Biochemist: A tryptophan near the start of a helix marks one edge of the site on our target, a bacterial nitrile hydratase beta subunit-like N-terminal domain-containing protein.

The target's sequence is: MPRVHDRGGRPDAGPIDRTERELSPWEKRVDALRGALGSRGLVRADELRRAIEALDPETYEKLSYYERWIAAIEALMIEKGLLTREEIDRKVREDDT

The starting minibinder, 93 residues long, is: SWRQTLRNLAAILRPVLPDLGAVLAFAAEGRPDEPSPEERERVRRLLREGSPEEALRSYLLGLGVSEEEFERFRREHPRYAETFIDIMEEAAR

In silico complex, binder last:
């Protein structure tokens, strides 16, 4: 991984105060959804990364970090057969009325 | 909106993944930044009457989460239980 840190290792390992960073309520829900699905093996880290990378470039650039997670999780759940396009389309039509 | 997509996704998955019922019920709850007046008052009451964990338990049971599902969620995902408490406290403001 040719990169910005002189990496090979973890020379910049310091505590990061992430528990005090403000996530909005919806971002917190996305994180919890991903974690619960991950605990069942339904969303592995490599699968999530692959699904995010498969987003079309224009969509990727306009979405925020957690929006990319939602899009990727939806795609993975369809791919794994846990939901169908018909179910999504029906729910979307319901919201449009 | 992607927030609506999240709620839709969780709602569709809830009957398919019942063992994740606590997380999915909470994710499908909808608009924690715009709770109904009734929901806001209910959340305020729960938070006044018990510990934050007791308030979360009562809230989730009210969404149809079973006692066993809540205990499993708390045991397996204590970090997310704390996250949900934070969301409830924010909604109660």
């Amino acid at each position: 991984m040719p990169r910005v840190h002189d990496r090979g290792g973890r020379p910049d390992a310091g505590p990061i105060d992430r528990t005090e960073r403000e996530l909005s309520p919806w971002e917190k829900r996305v994180d919890a959804l991903r974690g619960a699905l991950g605990s069942r093996g339904l969303v592995r880290a490599d699968e999530l990364r692959r699904a995010i990378e498969a987003l079309d470039p224009e969509t990727y650039e306009k979405l925020s970090y957690y929006e990319r997670w939602i899009a990727a999780i939806e795609a993975l759940m369809i791919e794994k057969g846990l939901l169908t396009r018909e179910e999504i389309d029906r729910k979307v039509r319901e919201d449009d009325t | 909106s992607w927030r609506q997509t999240l709620r839709n996704l969780a709602a569709i998955l809830r009957p398919v993944l019942p063992d994740l019922g606590a997380v999915l019920a909470f994710a499908a709850e909808g608009r924690p930044d715009e709770p109904s007046p009734e929901e806001r008052e209910r959340v305020r009451r729960l938070l006044r009457e018990g510990s934050p964990e007791e308030a979360l338990r009562s809230y989730l049971l009210g969404l149809g989460v079973s006692e066993e599902e809540f205990e499993r969620f708390r045991r397996e995902h204590p970090r997310y239980a704390e996250t949900f408490i934070d969301i409830m406290e924010e909604a109660a403001r």

Structural biologist: All the structures and binding changes here are computed predictions, not observations. Every change is in the binder, and each mutant is built on the best design so far and compared with it.

Biochemist: Is the N8D mutant a weaker or stronger partner for the target?

Structural biologist: Far weaker, the prediction says. In the binder's first helix, Asn8 rests against target Lys91 and hydrogen-bonds to Asp95. Aspartate brings a negative charge toward that acid, but the mutant cannot be placed reliably, so the cause is uncertain. The starting design stays.

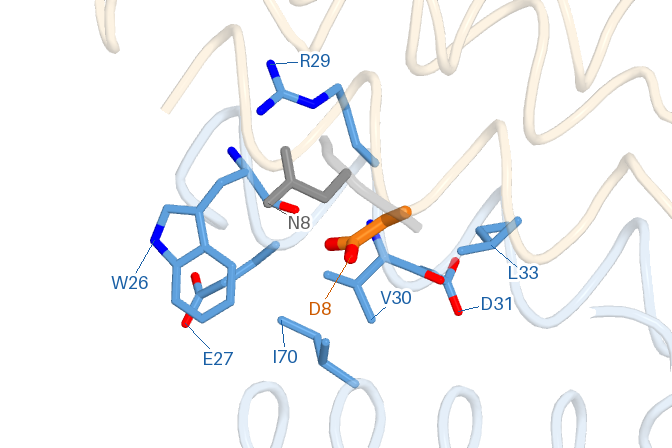
N8D overlaid on the earlier pose, with the old side chain gray, the new one orange, and target residues including Trp26, Arg29 and Ile70 blue. The close-ups each come from a single predicted structure, whose polar contacts are dashed; the text counts only contacts that most of the models share.

Biochemist: Briefly: I12L and binding?

Structural biologist: Improves it greatly, as modelled. Binder Ile12 touches target Leu83, Glu87, Ile88 and Lys91. Leucine keeps all but Glu87, and binder Val16 gains contact with target Leu82. Moving the branch away from the backbone probably suits both the helix and this largely nonpolar patch. I12L is carried forward.

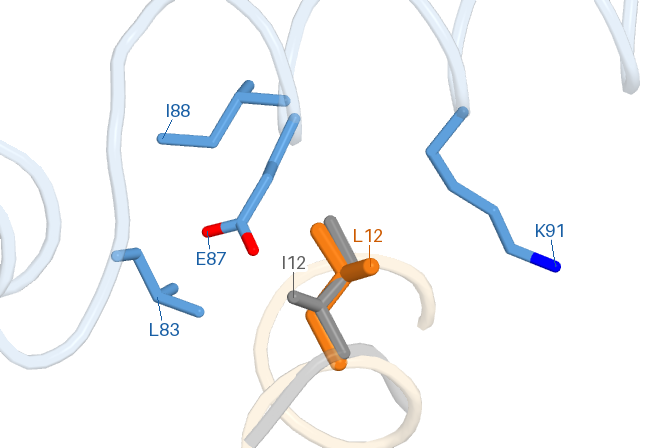
I12L beside target Leu83, Glu87, Ile88 and Lys91.

Biochemist: Pick the word for the L13F mutant's binding: stronger or weaker?

Structural biologist: Weaker, by a large predicted margin. Binder Leu13 nestles among target Leu37, Met77, Leu82 and Leu83. With phenylalanine no dependable arrangement emerges, suggesting that this hydrophobic pocket cannot take a rigid ring.

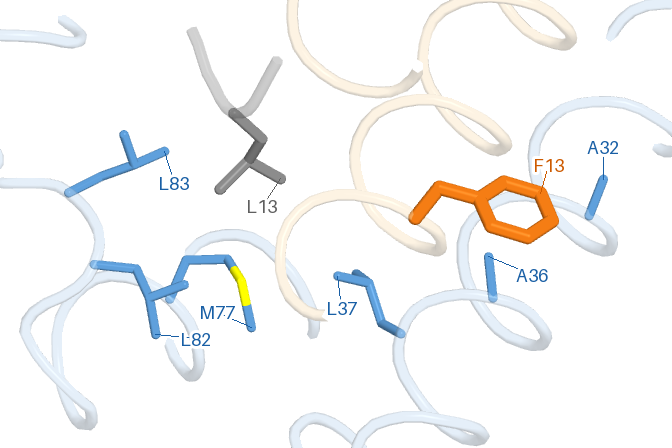
L13F overlaid on the earlier pose, with target Leu37, Met77, Leu82 and Leu83.

Biochemist: Is complex formation favoured or disfavoured by L20F?

Structural biologist: Strongly disfavoured, in the model. Leu20, in a binder loop, lies against target Ala36, Leu37 and Arg40. Phenylalanine trades Leu37 for Ser39, while binder Leu17, Val23 and Pro32 lose target Leu82, Ala36 and Trp26, respectively. The ring may prop the surfaces apart.

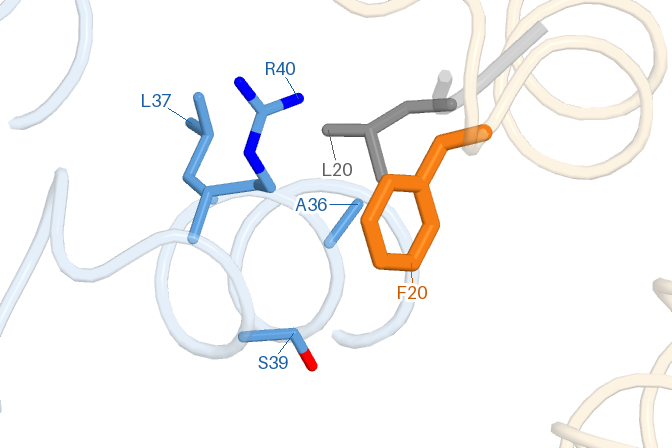
L20F with target Ala36, Leu37, Ser39 and Arg40.

Biochemist: Does L17I make a weaker or stronger partner?

Structural biologist: Much weaker, it appears from the prediction. In that same loop, Leu17 touches target Leu42 and Leu82, whereas isoleucine meets Ala36, Leu37 and Arg40. The binder shifts, gaining contacts with target Arg29 and Leu33, but its Leu13 and Val16 leave target Leu82. Even at equal size, branching seems to affect how the binder sits.

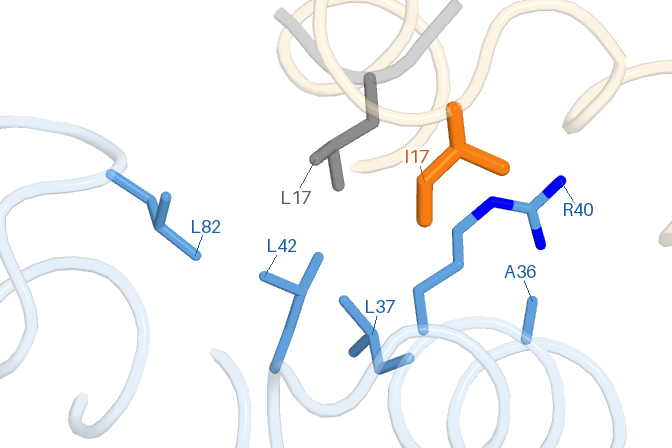
L17I among target Ala36, Leu37, Arg40, Leu42 and Leu82.

Biochemist: In short: R31P with Y80Q, and binding?

Structural biologist: The pair improves predicted binding. Binder loop residue 31 only grazes the target, before and after. In the binder's sixth helix, Tyr80 touches target Asp31, Ala32 and Gly35 and hydrogen-bonds to the Asp31 backbone; glutamine keeps only Ala32. However, binder Gly30 gains a backbone hydrogen bond to target Arg29, and binder Asp19 and Asp33 settle against target Arg40 and Pro25, respectively. Proline may steady the loop, but neither change can be credited alone. Both are carried forward.

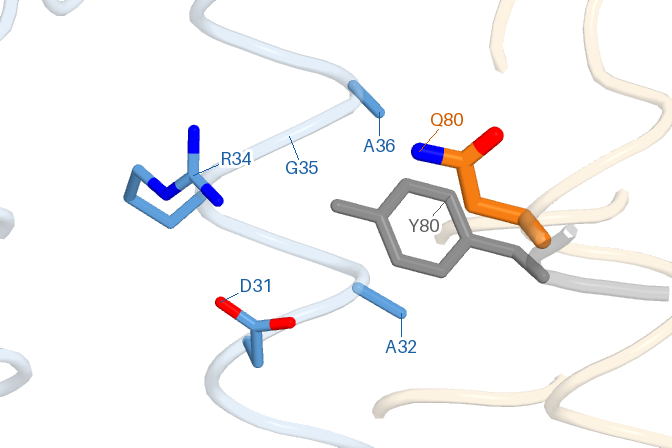
Y80Q near target Asp31, Ala32 and Gly35.

Biochemist: Stronger or weaker for L12R with A27R?

Structural biologist: Far weaker, as computed, with no trustworthy placement. Binder Leu12 normally covers target Leu83 and Ile88, and Ala27, in the binder's second helix, hydrogen-bonds through its backbone to target Arg29. The new arginines would bring positive charge near target Lys91 and Arg29, so either could be responsible.

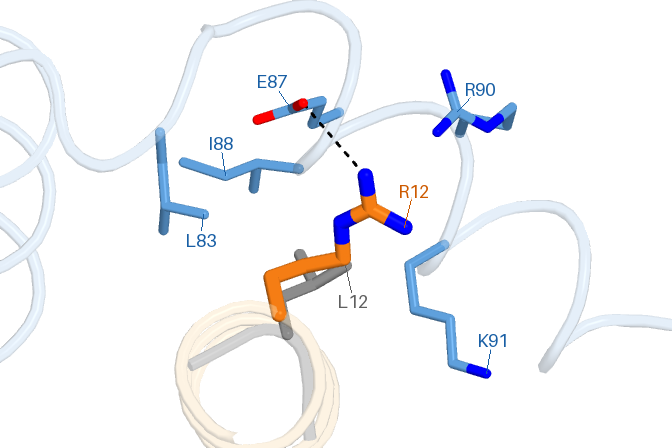
L12R with target Leu83, Glu87, Ile88, Arg90 and Lys91.

Biochemist: Do L12W and L20V together favour or disfavour the complex?

Structural biologist: They disfavour it heavily, in the prediction. Tryptophan loses leucine's contact with target Ile88, while valine keeps target Ala36 and Arg40. Despite some gains elsewhere, binder Leu13 and Val16 lose target Leu83 and Leu82, respectively. Crowding by tryptophan is plausible, though this pair cannot separate the effects.

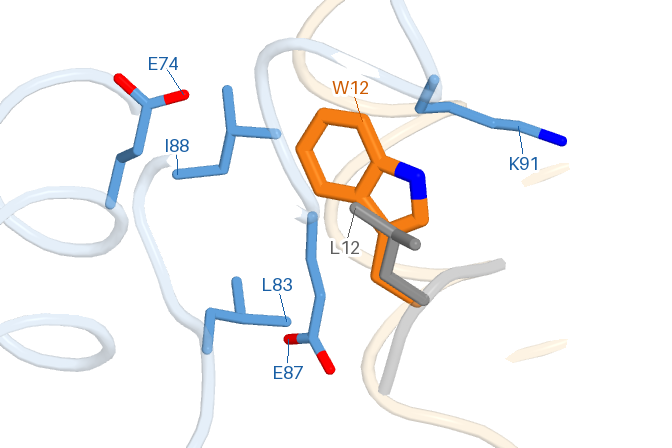
L12W with target Glu74, Leu83, Glu87, Ile88 and Lys91.

Biochemist: Is the A27Y mutant a weaker or stronger partner?

Structural biologist: It is expected to be much weaker. Tyrosine reaches target Arg29, Ala32 and Leu33, but alanine's backbone hydrogen bond goes. Binder Leu6, Phe26 and Asp33 also lose target Val30, Arg29 and Pro25, respectively. Perhaps the long ring fits only at its neighbours' expense.

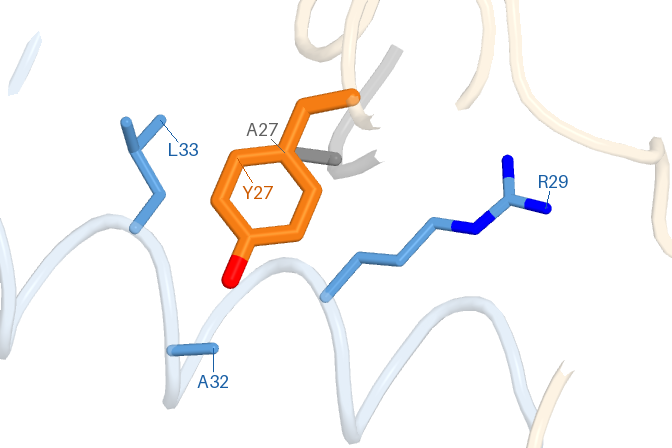
A27Y beside target Arg29, Ala32 and Leu33.

Biochemist: Briefly: A27M plus D33N, and binding?

Structural biologist: They impair it severely, as modelled. Methionine keeps the backbone bond and lies against target Arg29 and Leu33. Asp33, in a binder loop, touches target Pro25 and hydrogen-bonds to the Trp26 backbone; asparagine merely leans on Trp26. Binder Gly30 also loses its bond to target Arg29. A loosened loop could explain this, but neither change is isolated.

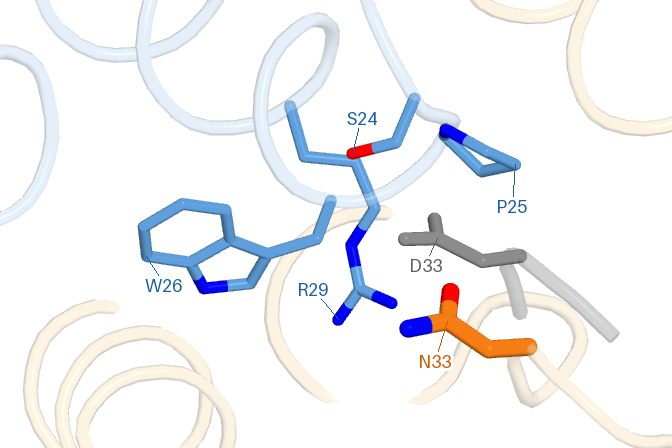
D33N near target Ser24, Pro25, Trp26 and Arg29.

Biochemist: Which word fits F84Y with E90A: stronger or weaker?

Structural biologist: Weaker, by prediction. Both sit in the binder's sixth helix. Either ring at 84 touches target Ala32, but alanine gives up Glu90's contact with target Pro25 and its salt bridge to Lys28. The bond from binder Gly30 to target Arg29 disappears too. The lost charge pair is a likely cost, although the added hydroxyl may contribute.

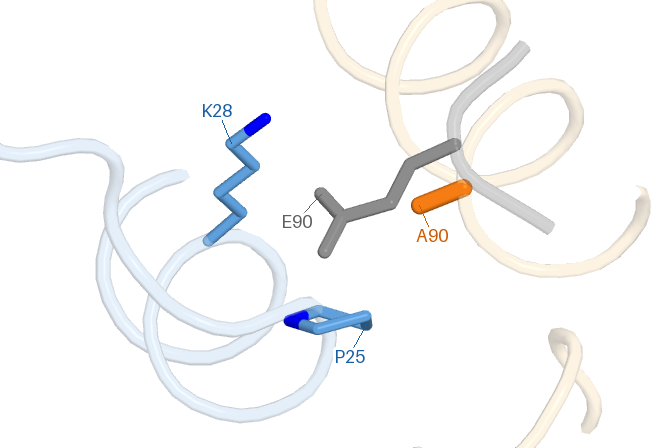
E90A with target Pro25 and Lys28.

Biochemist: Is complex formation favoured or disfavoured by L12W alone?

Structural biologist: Sharply disfavoured, the model says. Tryptophan exchanges target Ile88 for Glu87, and binder Leu17 loses target Leu82. So this change does harm without L20V, probably because the indole is too large to sit where leucine does.

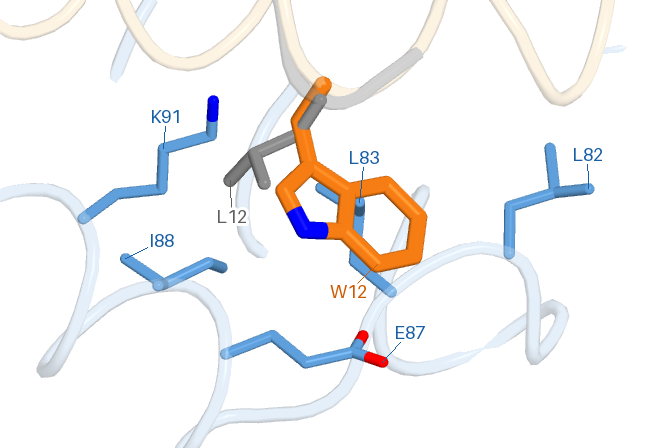
L12W beside target Leu82, Leu83, Glu87, Ile88 and Lys91.

Biochemist: Do L9N and I87Q make a weaker or stronger partner?

Structural biologist: A far weaker one is predicted, with no convincing bound arrangement. Binder Leu9 ordinarily rests on target Glu74, and binder Ile87 on target Pro25 and Lys28. Even charged residues offer carbon chains to pack against, and polar amides may cover these poorly. Which change matters more is unresolved.

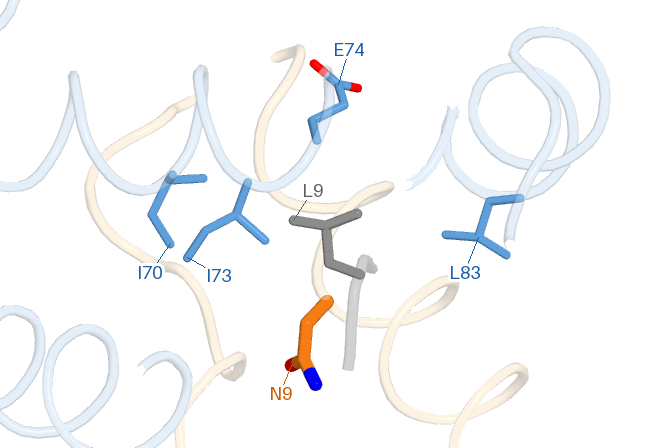
L9N among target Ile70, Ile73, Glu74 and Leu83.

Biochemist: R3M and binding?

Structural biologist: No real predicted effect. Near the start of the binder's first helix, arginine and methionine both lie against target Trp26, so the charge seems dispensable. The best design so far keeps Arg3.

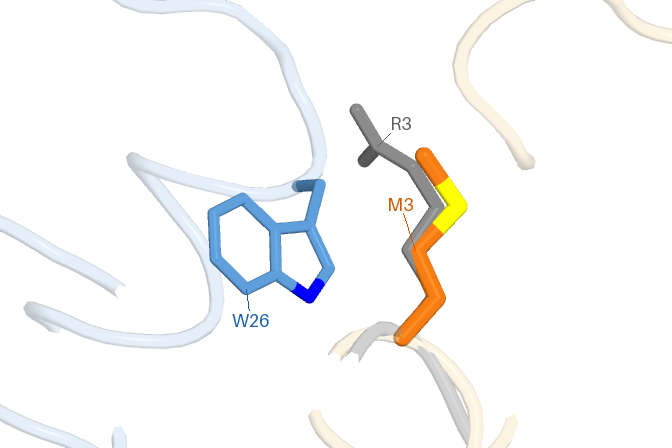
R3M beside target Trp26.

Biochemist: Pick the word for L12F: stronger or weaker?

Structural biologist: Weaker, as computed, though less drastically than with tryptophan. Phenylalanine retains target Leu83, Ile88 and Lys91 and adds Glu87, so the contacts alone don't explain the decline. A flat ring may match the patch less well than leucine.

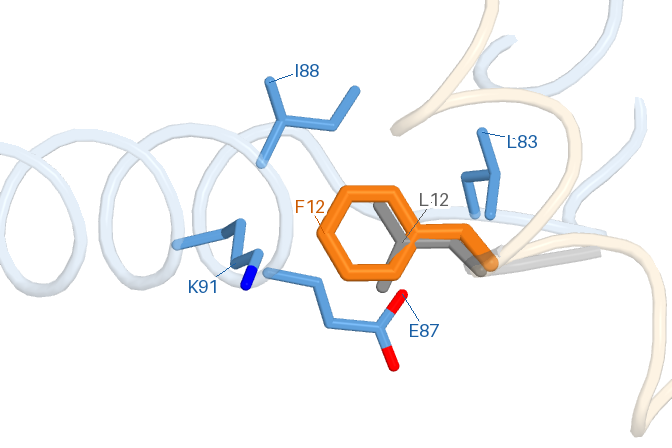
L12F with target Leu83, Glu87, Ile88 and Lys91.

Biochemist: Is the complex favoured or disfavoured by A27I?

Structural biologist: Favoured, in the prediction. Isoleucine replaces alanine's backbone hydrogen bond with packing against target Arg29, Ala32 and Leu33. Tyrosine reaches these too, and both cost binder Phe26 its contact with target Arg29. Here, though, binder Asp33 keeps target Pro25 and adds packing against Trp26. A compact hydrophobic group apparently fills the space with less disturbance. A27I is carried forward.

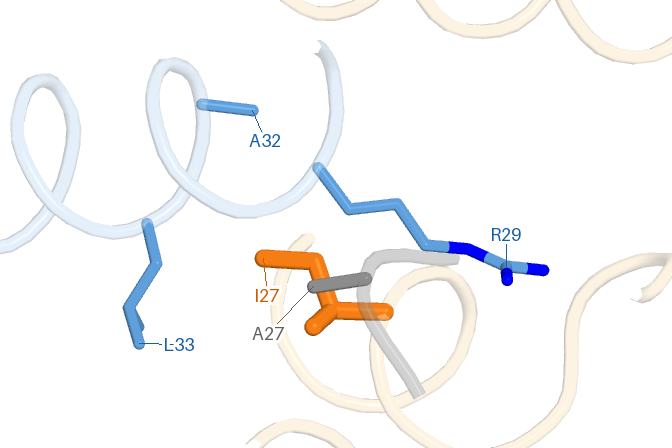
A27I beside target Arg29, Ala32 and Leu33.

Biochemist: Is the mutant with V23M and I87E a weaker or stronger partner?

Structural biologist: Apparently neither, as modelled. In the binder's second helix, methionine touches target Ala36 just as valine does. Glutamate keeps target Lys28, loses Pro25 and forms a salt bridge with Arg29. Gains and losses may cancel, and neither change is kept.

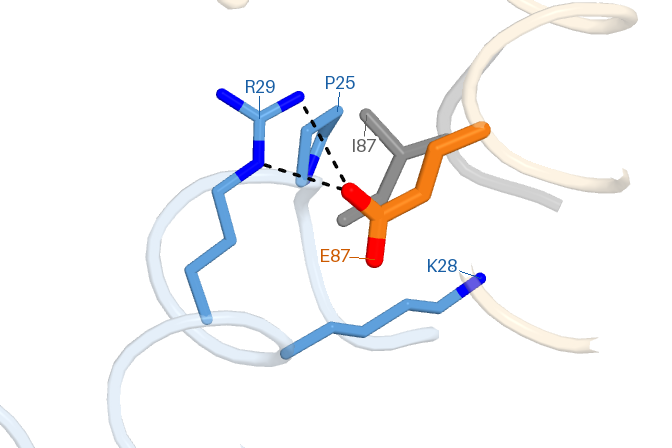
I87E with target Pro25, Lys28 and Arg29.

Biochemist: Briefly: N8D on the present best design so far, and binding?

Structural biologist: Essentially no computed effect, so Asn8 stays. Aspartate still touches target Lys91, but the hydrogen bond to Asp95 gives way to neighbouring negative charges, while binder Gln4 gains packing against that same acid. The contrast with the starting design shows that a change's cost can depend on the surrounding sequence.

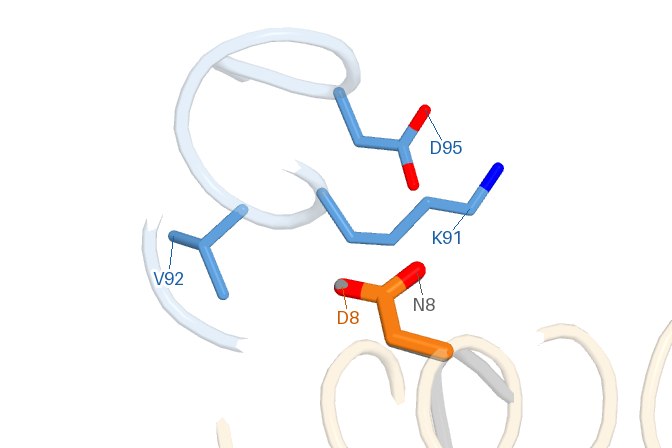
N8D near target Lys91, Val92 and Asp95.

Biochemist: Stronger or weaker for L9I?

Structural biologist: Neither; predicted binding is about equal. Both side chains rest on target Glu74, suggesting that this position tolerates either branching pattern. The binder keeps Leu9.

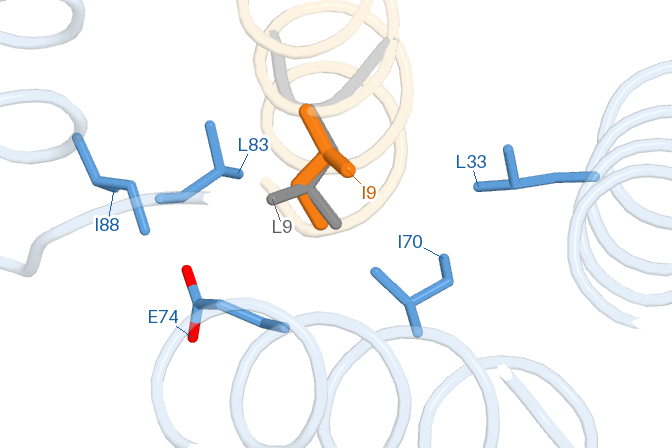
L9I among target Leu33, Ile70, Glu74, Leu83 and Ile88.

Biochemist: Which design ranks highest overall?

Structural biologist: The one carrying I12L, A27I, R31P and Y80Q. It is predicted to bind far better than the start, and its interface is modelled with confidence.

Its sequence is: SWRQTLRNLAALLRPVLPDLGAVLAFIAEGPPDEPSPEERERVRRLLREGSPEEALRSYLLGLGVSEEEFERFRREHPRQAETFIDIMEEAAR

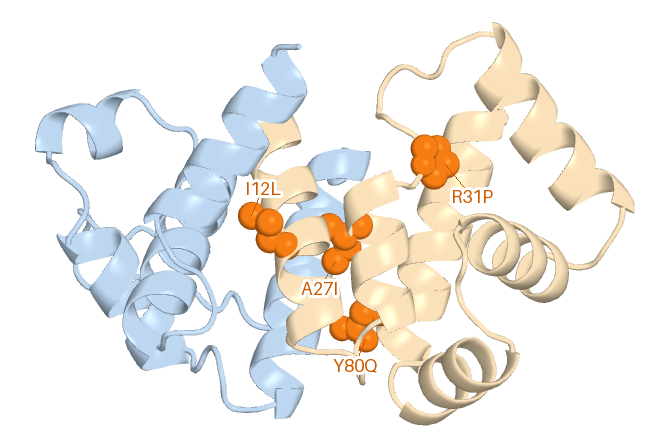
The whole final complex, with the target pale blue, the binder pale orange and the side chains that differ from the start as orange spheres.

Biochemist: What does this target want from a binder?

Structural biologist: The predictions favour closely fitted aliphatic side chains at the centre. That means leucines at binder positions 12, 13 and 17 against the target patch of Leu42, Met77, Leu82, Leu83 and Ile88, leucine at 20 against target Ala36 and Arg40, and isoleucine at 27 over target Arg29, Ala32 and Leu33. Binder Trp2 covers target Leu63, Glu67, Ile70 and Ala71, though no mutant tests it.

Around that centre, the favoured design pairs binder Asp19 and Glu90 with target Arg40 and Lys28, respectively, and its loop hydrogen-bonds to target Arg29 and the Trp26 backbone. Binder Pro31 and Gln80 are favoured as a pair, while position 3 accepts methionine and position 9 isoleucine.

The predictions argue against aromatic rings at binder positions 12, 13, 20 and 27, and against isoleucine at 12 or 17. Less certainly, since the evidence comes from paired changes, they discourage arginine at 12 and 27, amides at 9 and 87, and removing the acids at 33 and 90.